# Mutating a minibinder against Anosmin-1

The target was a fibronectin type-III domain of human Anosmin-1.

Target sequence: KPENLSASFIVQDVNITGHFSWKMAKANLYQPMTGFQVTWAEVTTESRQNSLPNSIISQSQILPSDHYVLTVPNLRPSTLYRLEVQVLTPGGEGPATIKTFRTPELPPS

Starting binder: MKISKKIIILDGGKPYVAYIFKKKDYVRARIFKPEDAKDLNEGQFFQIIIEKPVKEKDIEKIIKELLNEFLRKRQ

Structure prediction before any mutation:
Amino acid sequence: KPENLSASFIVQDVNITGHFSWKMAKANLYQPMTGFQVTWAEVTTESRQNSLPNSIISQSQILPSDHYVLTVPNLRPSTLYRLEVQVLTPGGEGPATIKTFRTPELPPS
Amino acid sequence: MKISKKIIILDGGKPYVAYIFKKKDYVRARIFKPEDAKDLNEGQFFQIIIEKPVKEKDIEKIIKELLNEFLRKRQ
Repeated sequence: KPENLSASFIVQDVNITGHFSWKMAKANLYQPMTGFQVTWAEVTTESRQNSLPNSIISQSQILPSDHYVLTVPNLRPSTLYRLEVQVLTPGGEGPATIKTFRTPELPPS
Repeated sequence: MKISKKIIILDGGKPYVAYIFKKKDYVRARIFKPEDAKDLNEGQFFQIIIEKPVKEKDIEKIIKELLNEFLRKRQ
């Protein structure tokens, strides 16, 4: 399973970019990995489409097994995001780690 | 498990490619821009999870509505 999931954010004007990183314990290297699937979504919904309460939209990125970072542009300020990093194996989906991060506020203009 | 491929046309007329996976307790969709839809297991995509029960006829409608709203909020 991924460990030490962490985040840092860069604010440029009205845009927030998140840099997410993780690690794999060296003891878990005996099983082959084909990559990671990283999924992120806002935790809070203010969407008018919340009339569909049993549905969730998120964004995903599949990465090669030698990539331990992901850069996500265009995040909303002061927003809680749920981030999931899942190991992918030749047999399918592997273990995942989930953590939430809150983006910074935009500086006053 | 059943996988289907659909073309979803958004309100602006822009097409997206949706791969719909029907699982035991939910429906998962991976939605790609047409230029990114080379392999359903690679690259970037939007993921939509619809918990069951859900009517078969409503699945595409839910995908379109969620994606339209998501993109509108980021414009």

The effect of each mutation was inferred from predicted complexes, so structures and outcomes alike were computed, not measured.

## The fourth strand and the helix

With Q44N, E51I and E65K, predicted affinity stayed about where it was. On the binder's fourth strand, Asn44 gained a hydrogen bond to target Gln61, and Ile51 added packing against target Asn54. In the helix, Lys65 settled against target Leu52. These contacts brought no net benefit, so the starting binder remained the template, the design on which the next candidate was built.

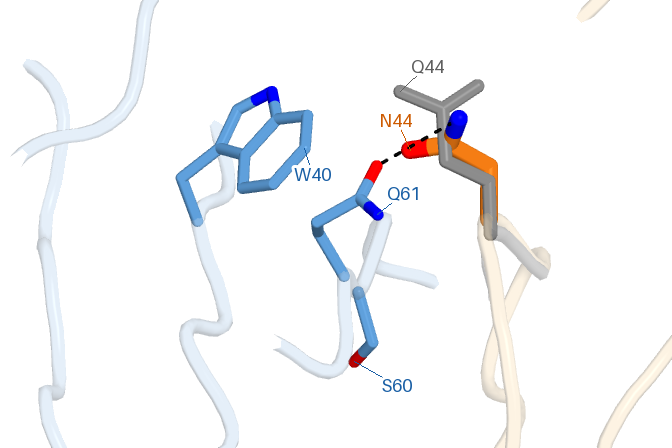
Q44N beside target Trp40, Ser60 and Gln61, with the old side chain gray, the new one orange and target residues blue. In every panel, a dashed line is a polar contact in that particular model; the discussion ignores those that don't recur across predictions.

The modelled interface for F45Q, I48F and I62W was far worse than the template's. Binder Phe45 had rested against target Ser60 and Ile62, binder Ile48 against target Ile57, and binder Ile62 against target Leu52. The candidate could not be placed reliably, so lost aromatic packing and crowding by larger rings were only possible explanations.

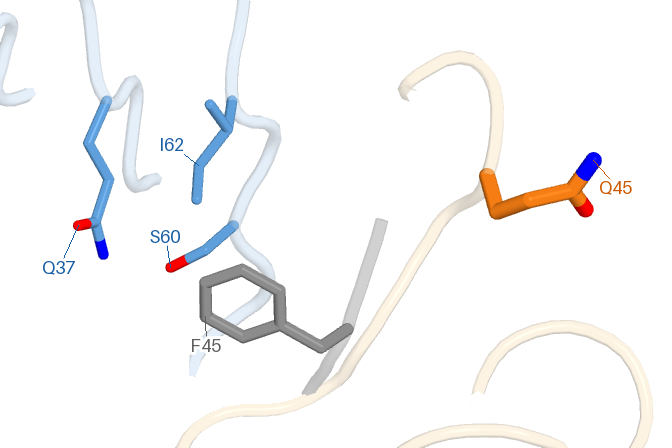
F45Q laid onto the template's pose, near target Gln37, Ser60 and Ile62.

Next came F45L, E69P and F70M, and the predicted verdict was an impaired binder. No dependable pose emerged. The mutations removed the ring at binder position 45 and the one covering target Ile57 and Gln59, while proline may have distorted the helix where Glu69 had met target Gln49.

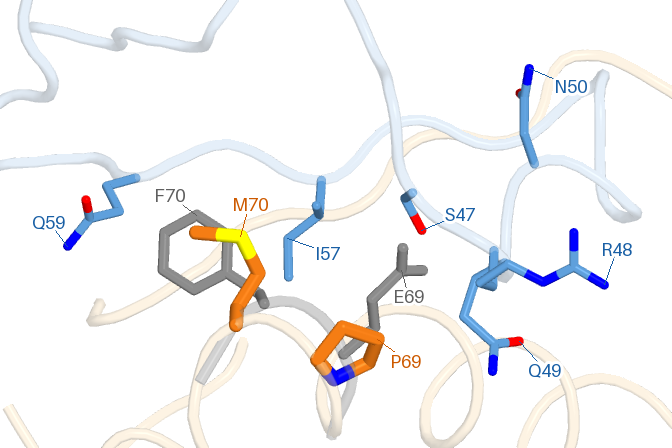
F70M and E69P laid onto the template's pose, near target Gln49, Asn50, Ile57 and Gln59.

With I7T, R28K and F70W, predicted affinity rose, and this candidate became the template. Binder Lys28 kept the salt bridge to target Glu93, and position 7 still had no steady contact. Trp70 covered target Ile57 and Gln59 as phenylalanine had. Its broader ring may have fitted that patch better, but its contribution was not isolated.

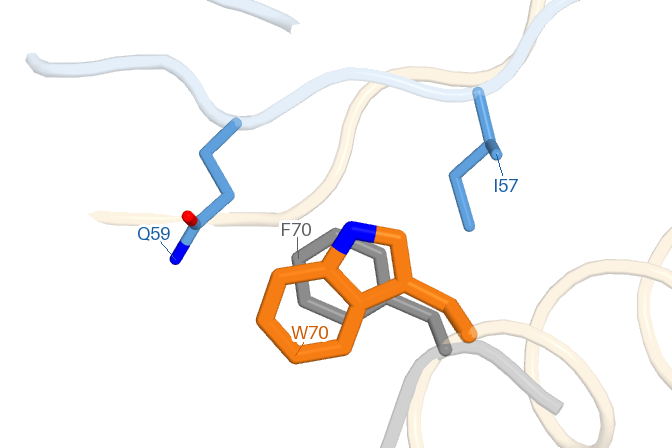
F70W with target Ile57 and Gln59.

The interface computed for Q47E, I49L and W70P was worse than the new template's. Binder positions 47 and 49 kept their backbone bonds to target Ser58 and Ile56, but Glu47 lost the hydrogen bond to target Gln37. Pro70 gave up the packing on target Ile57 and Gln59, a plausible cost of replacing a large ring with a helix breaker.

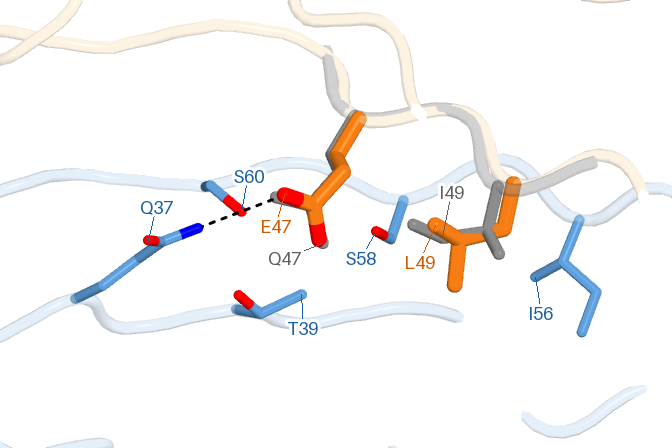
Q47E and I49L with target Gln37, Thr39, Ile56, Ser58 and Ser60.

The Q47H, I48V and E65L candidate was also predicted to be a poorer binder. Its His47 stayed paired with the backbone of target Ser58 but missed target Gln37, perhaps because a rigid ring could not reproduce glutamine's reach. The smaller Val48 still met target Ile57, while Leu65 lost glutamate's faint contacts with target Asn50 and Leu52.

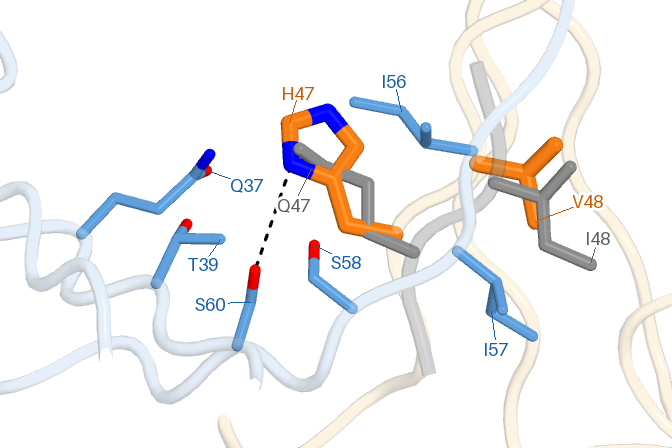
Q47H and I48V near target Gln37, Ile57 and Ser58.

## Around the loop before the fourth strand

With R30V, E42L and E69K, expected affinity fell. Binder Val30 lost arginine's light contact with target Gln37 and Ile62, and Leu42 only grazed the target. Lys69 gained a hydrogen bond to target Gln49, but the backbone bond from binder Gly43 to target Ile62 disappeared, and binder Lys73 came near target Arg76. Frayed pairing and charge repulsion may have outweighed the gains.

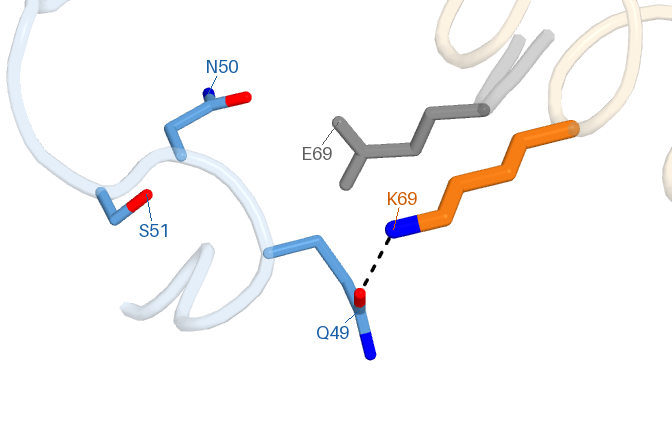
E69K with target Gln49, Asn50 and Ser51.

For G43M, E65S and W70H, the predicted interface was worse than the template's. Binder Met43 kept the backbone bond to target Ile62 and added packing there, while Ser65 made no steady contact. His70 reached target Ile57 but no longer packed against Gln59, suggesting that a smaller, more polar ring covered this patch less well.

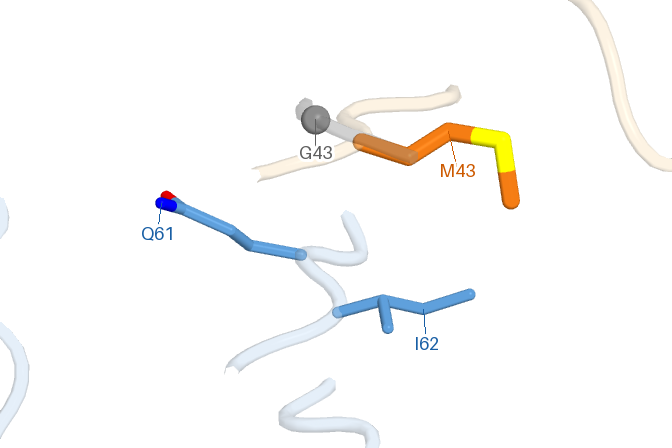
G43M with target Gln61 and Ile62.

## Along the strand and helix faces

The candidate carrying F45M, F46K and E51H came out severely impaired in the prediction, with no reliable placement. In the template, binder Phe45 and Phe46 had together covered target Ile57, Gln59, Ser60 and Ile62, and Glu51 had paired with target Asn54. Exchanging both rings for flexible chains, one charged, probably removed important packing.

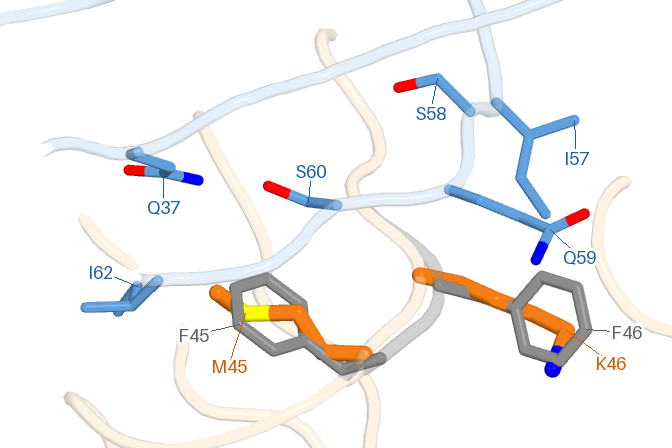
F45M and F46K near target Ile57, Gln59, Ser60 and Ile62.

With I62L, E65D, L67R and K73Q, all in the helix, predicted affinity fell sharply. Binder Ile62 had leaned on target Leu52, whereas the other three had little or no contact. Arginine at 67 may have put a charge into a hydrophobic spot near target Ile57, but the pose was too uncertain to show a cause.

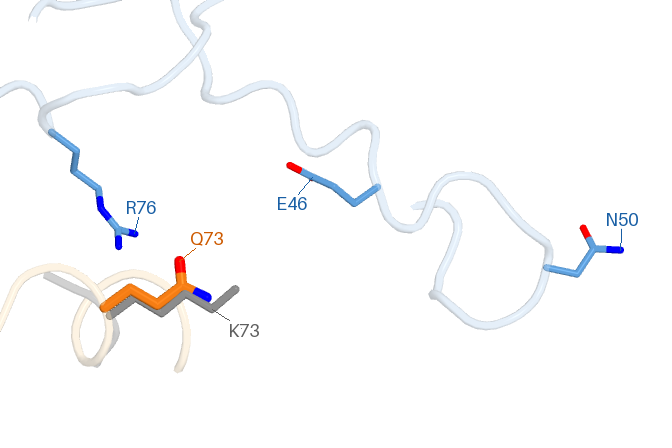
K73Q with target Glu46, Asn50 and Arg76.

The modelled interface for Q47E, I62P and R74K was about equal to that of the template, which was kept. Binder Pro62 still packed against target Leu52, and position 74 stayed out of steady contact. This time Glu47 held the hydrogen bond to target Gln37, hinting that the earlier setback involving Q47E owed more to I49L or W70P.

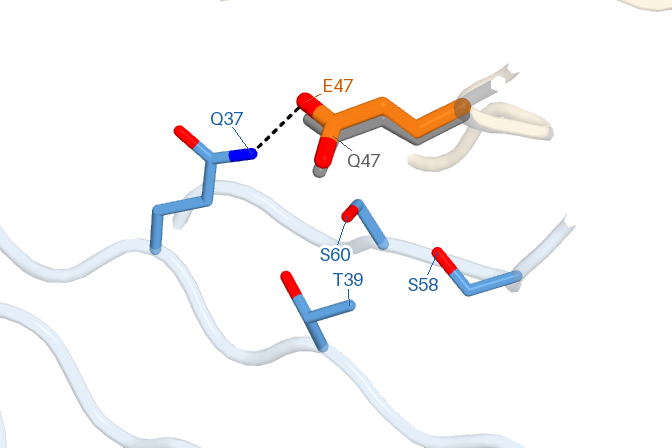
Q47E with target Gln37, Thr39, Ser58 and Ser60.

## The helix and its tail

For E42A, E51P, K73D and R74H, the predicted verdict was an improved binder, and all four were carried forward. Previously disengaged, the binder's tail now made contact: Asp73 formed a backbone hydrogen bond with target Arg76, while His74 packed against that arginine and hydrogen-bonded to target Glu42. Binder Ala42 still only brushed target Ile62, and Pro51, lacking an amide hydrogen, kept its packing on target Asn54 but lost the backbone bond. Removing positive charge near target Arg76 plausibly helped, though no mutation was tested alone.

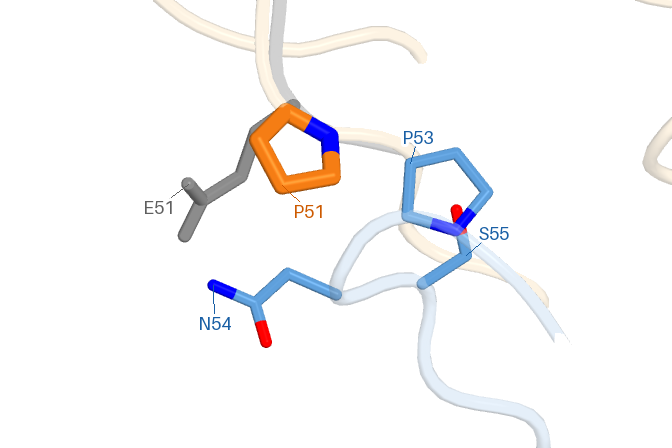
E51P with target Pro53, Asn54 and Ser55.

With Q47S, L66Y and D73Y, computed affinity dropped steeply. The binder's shorter Ser47 bonded to target Ser60 instead of Gln37, and Tyr66 lay against target Leu52 where leucine had covered Ser55 and Ile57. Tyr73 only skimmed target Arg76, and binder His74 lost both its partners. New contacts with target Gln61 apparently could not compensate.

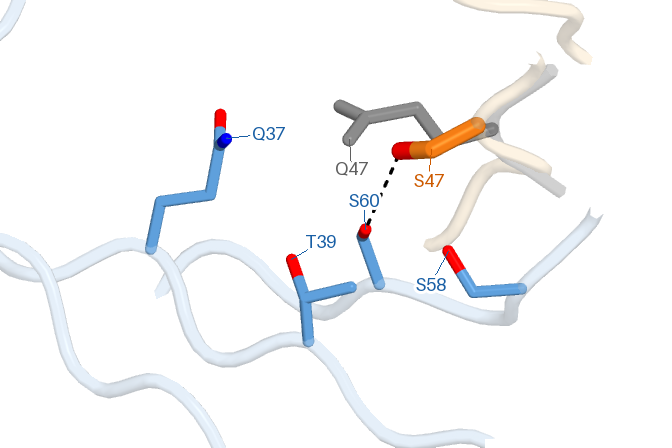
Q47S with target Gln37, Thr39, Ser58 and Ser60.

The interface predicted for N41I, W70N and H74W was far worse than the template's. Binder position 41 remained marginal, but Asn70 lost the packing on target Gln59, and Trp74 held neither target Glu42 nor Arg76. Binder Asp73 also lost its bond to that arginine, which now lay near binder Arg72. Reduced packing and a loosened tail could both have contributed.

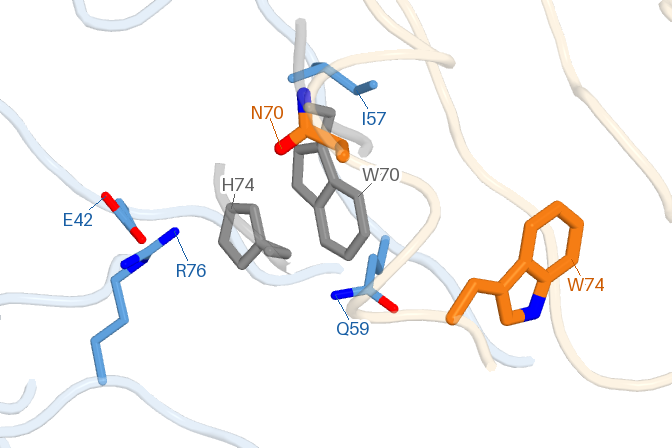
W70N and H74W with target Glu42, Ile57, Gln59 and Arg76.

Combining E65K, L66K and W70F gave a binder predicted to be weaker. Its Lys65 made no steady contact, and Phe70 kept tryptophan's partners. Lys66 retained target Ser55 but lost Ile57, a hydrophobic side chain probably better matched by leucine. Binder His74 also stopped packing against target Arg76.

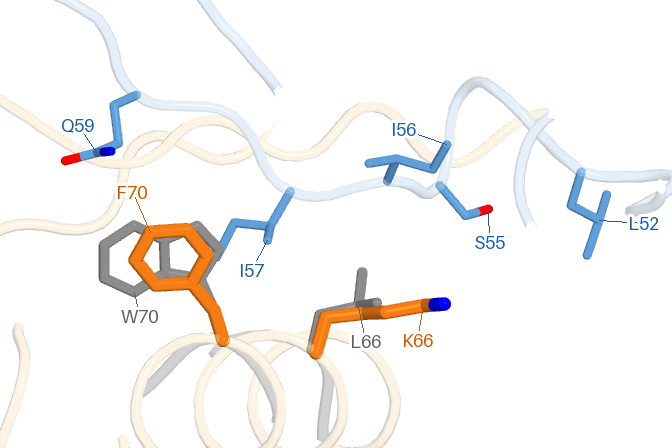
L66K and W70F near target Ser55, Ile57 and Gln59.

## The sheet and its margins

With K22D, L40P and I50F, predicted affinity rose, making this the template. The contacts did not explain why. Binder positions 22 and 40 had no steady contact before or after, and Phe50 only grazed target Ser55, as isoleucine had. Binder Ile49 even lost its backbone bond to target Ile56, and Pro51 its packing on target Asn54.

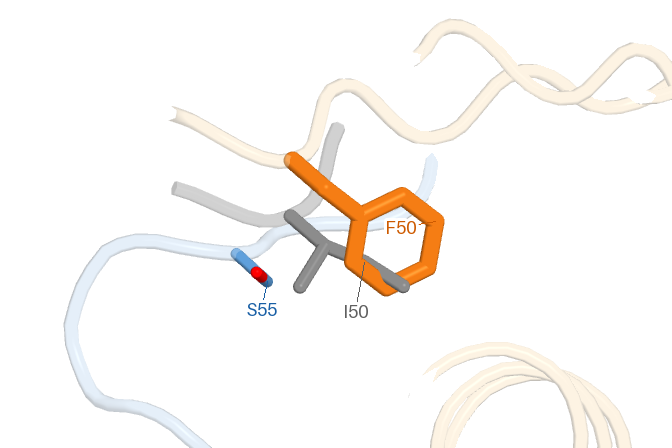
I50F with target Ser55.

The modelled interface for K28H, Q44L, I48M and F50N was far worse, with no trustworthy pose. Binder Lys28 had formed a salt bridge with target Glu93, which a mostly neutral histidine would struggle to keep, and Ile48 had packed against target Ile57. Positions 44 and 50 had touched the target only lightly, but any of the four mutations could have mattered.

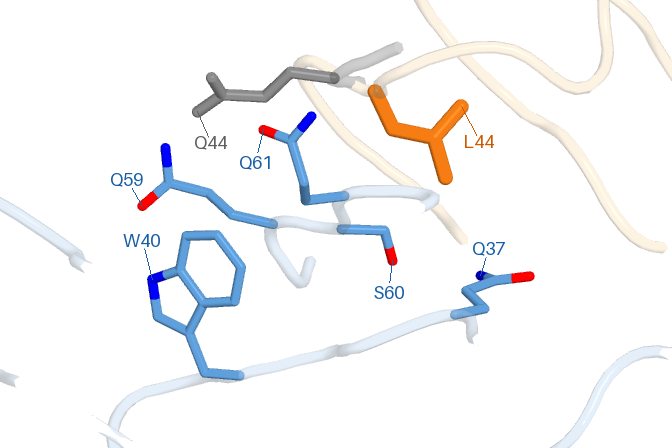
Q44L laid onto the template's pose, near target Trp40, Gln59, Ser60 and Gln61.

## The whole interface

The best design carried I7T, K22D, R28K, L40P, E42A, I50F, E51P, F70W, K73D and R74H, and was predicted to bind far better than the starting one.

Final binder: MKISKKTIILDGGKPYVAYIFDKKDYVKARIFKPEDAKDPNAGQFFQIIFPKPVKEKDIEKIIKELLNEWLRDHQ

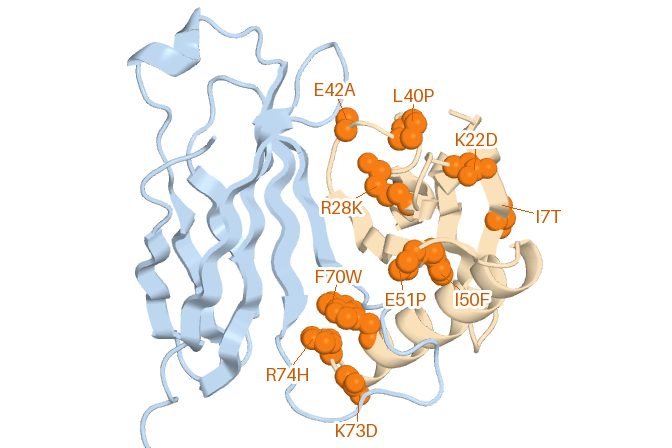
The final complex, with the target pale blue, the binder pale orange and side chains that differ from the start as orange spheres.

The predictions favored a binder that paired its backbone with the target's strand, joining binder Gly43, Phe45 and Gln47 to target Ile62, Ser60 and Ser58. Around that pairing they favored hydrophobic cover: an aromatic ring at binder position 45, and Phe46, Ile48, Leu66, Leu67 and Trp70 gathered on target Ile57, with the rings at 46 and 70 also spanning target Gln59.

The preferred polar residues were glutamine, or possibly glutamate, at binder position 47 to reach target Gln37, a positive charge at 28 for target Glu93, and a tail such as Asp73 and His74 near target Arg76 and Glu42.

Because mutations always came in groups, the warnings remained inferences. The predictions disfavored candidates that removed the rings at binder positions 45 and 46, put small or polar residues at 70, replaced the leucines at 66 or 67 with charged or bulky ones, or brought positive charge close to target Arg76. Extra contacts at the margins did not make up for such changes.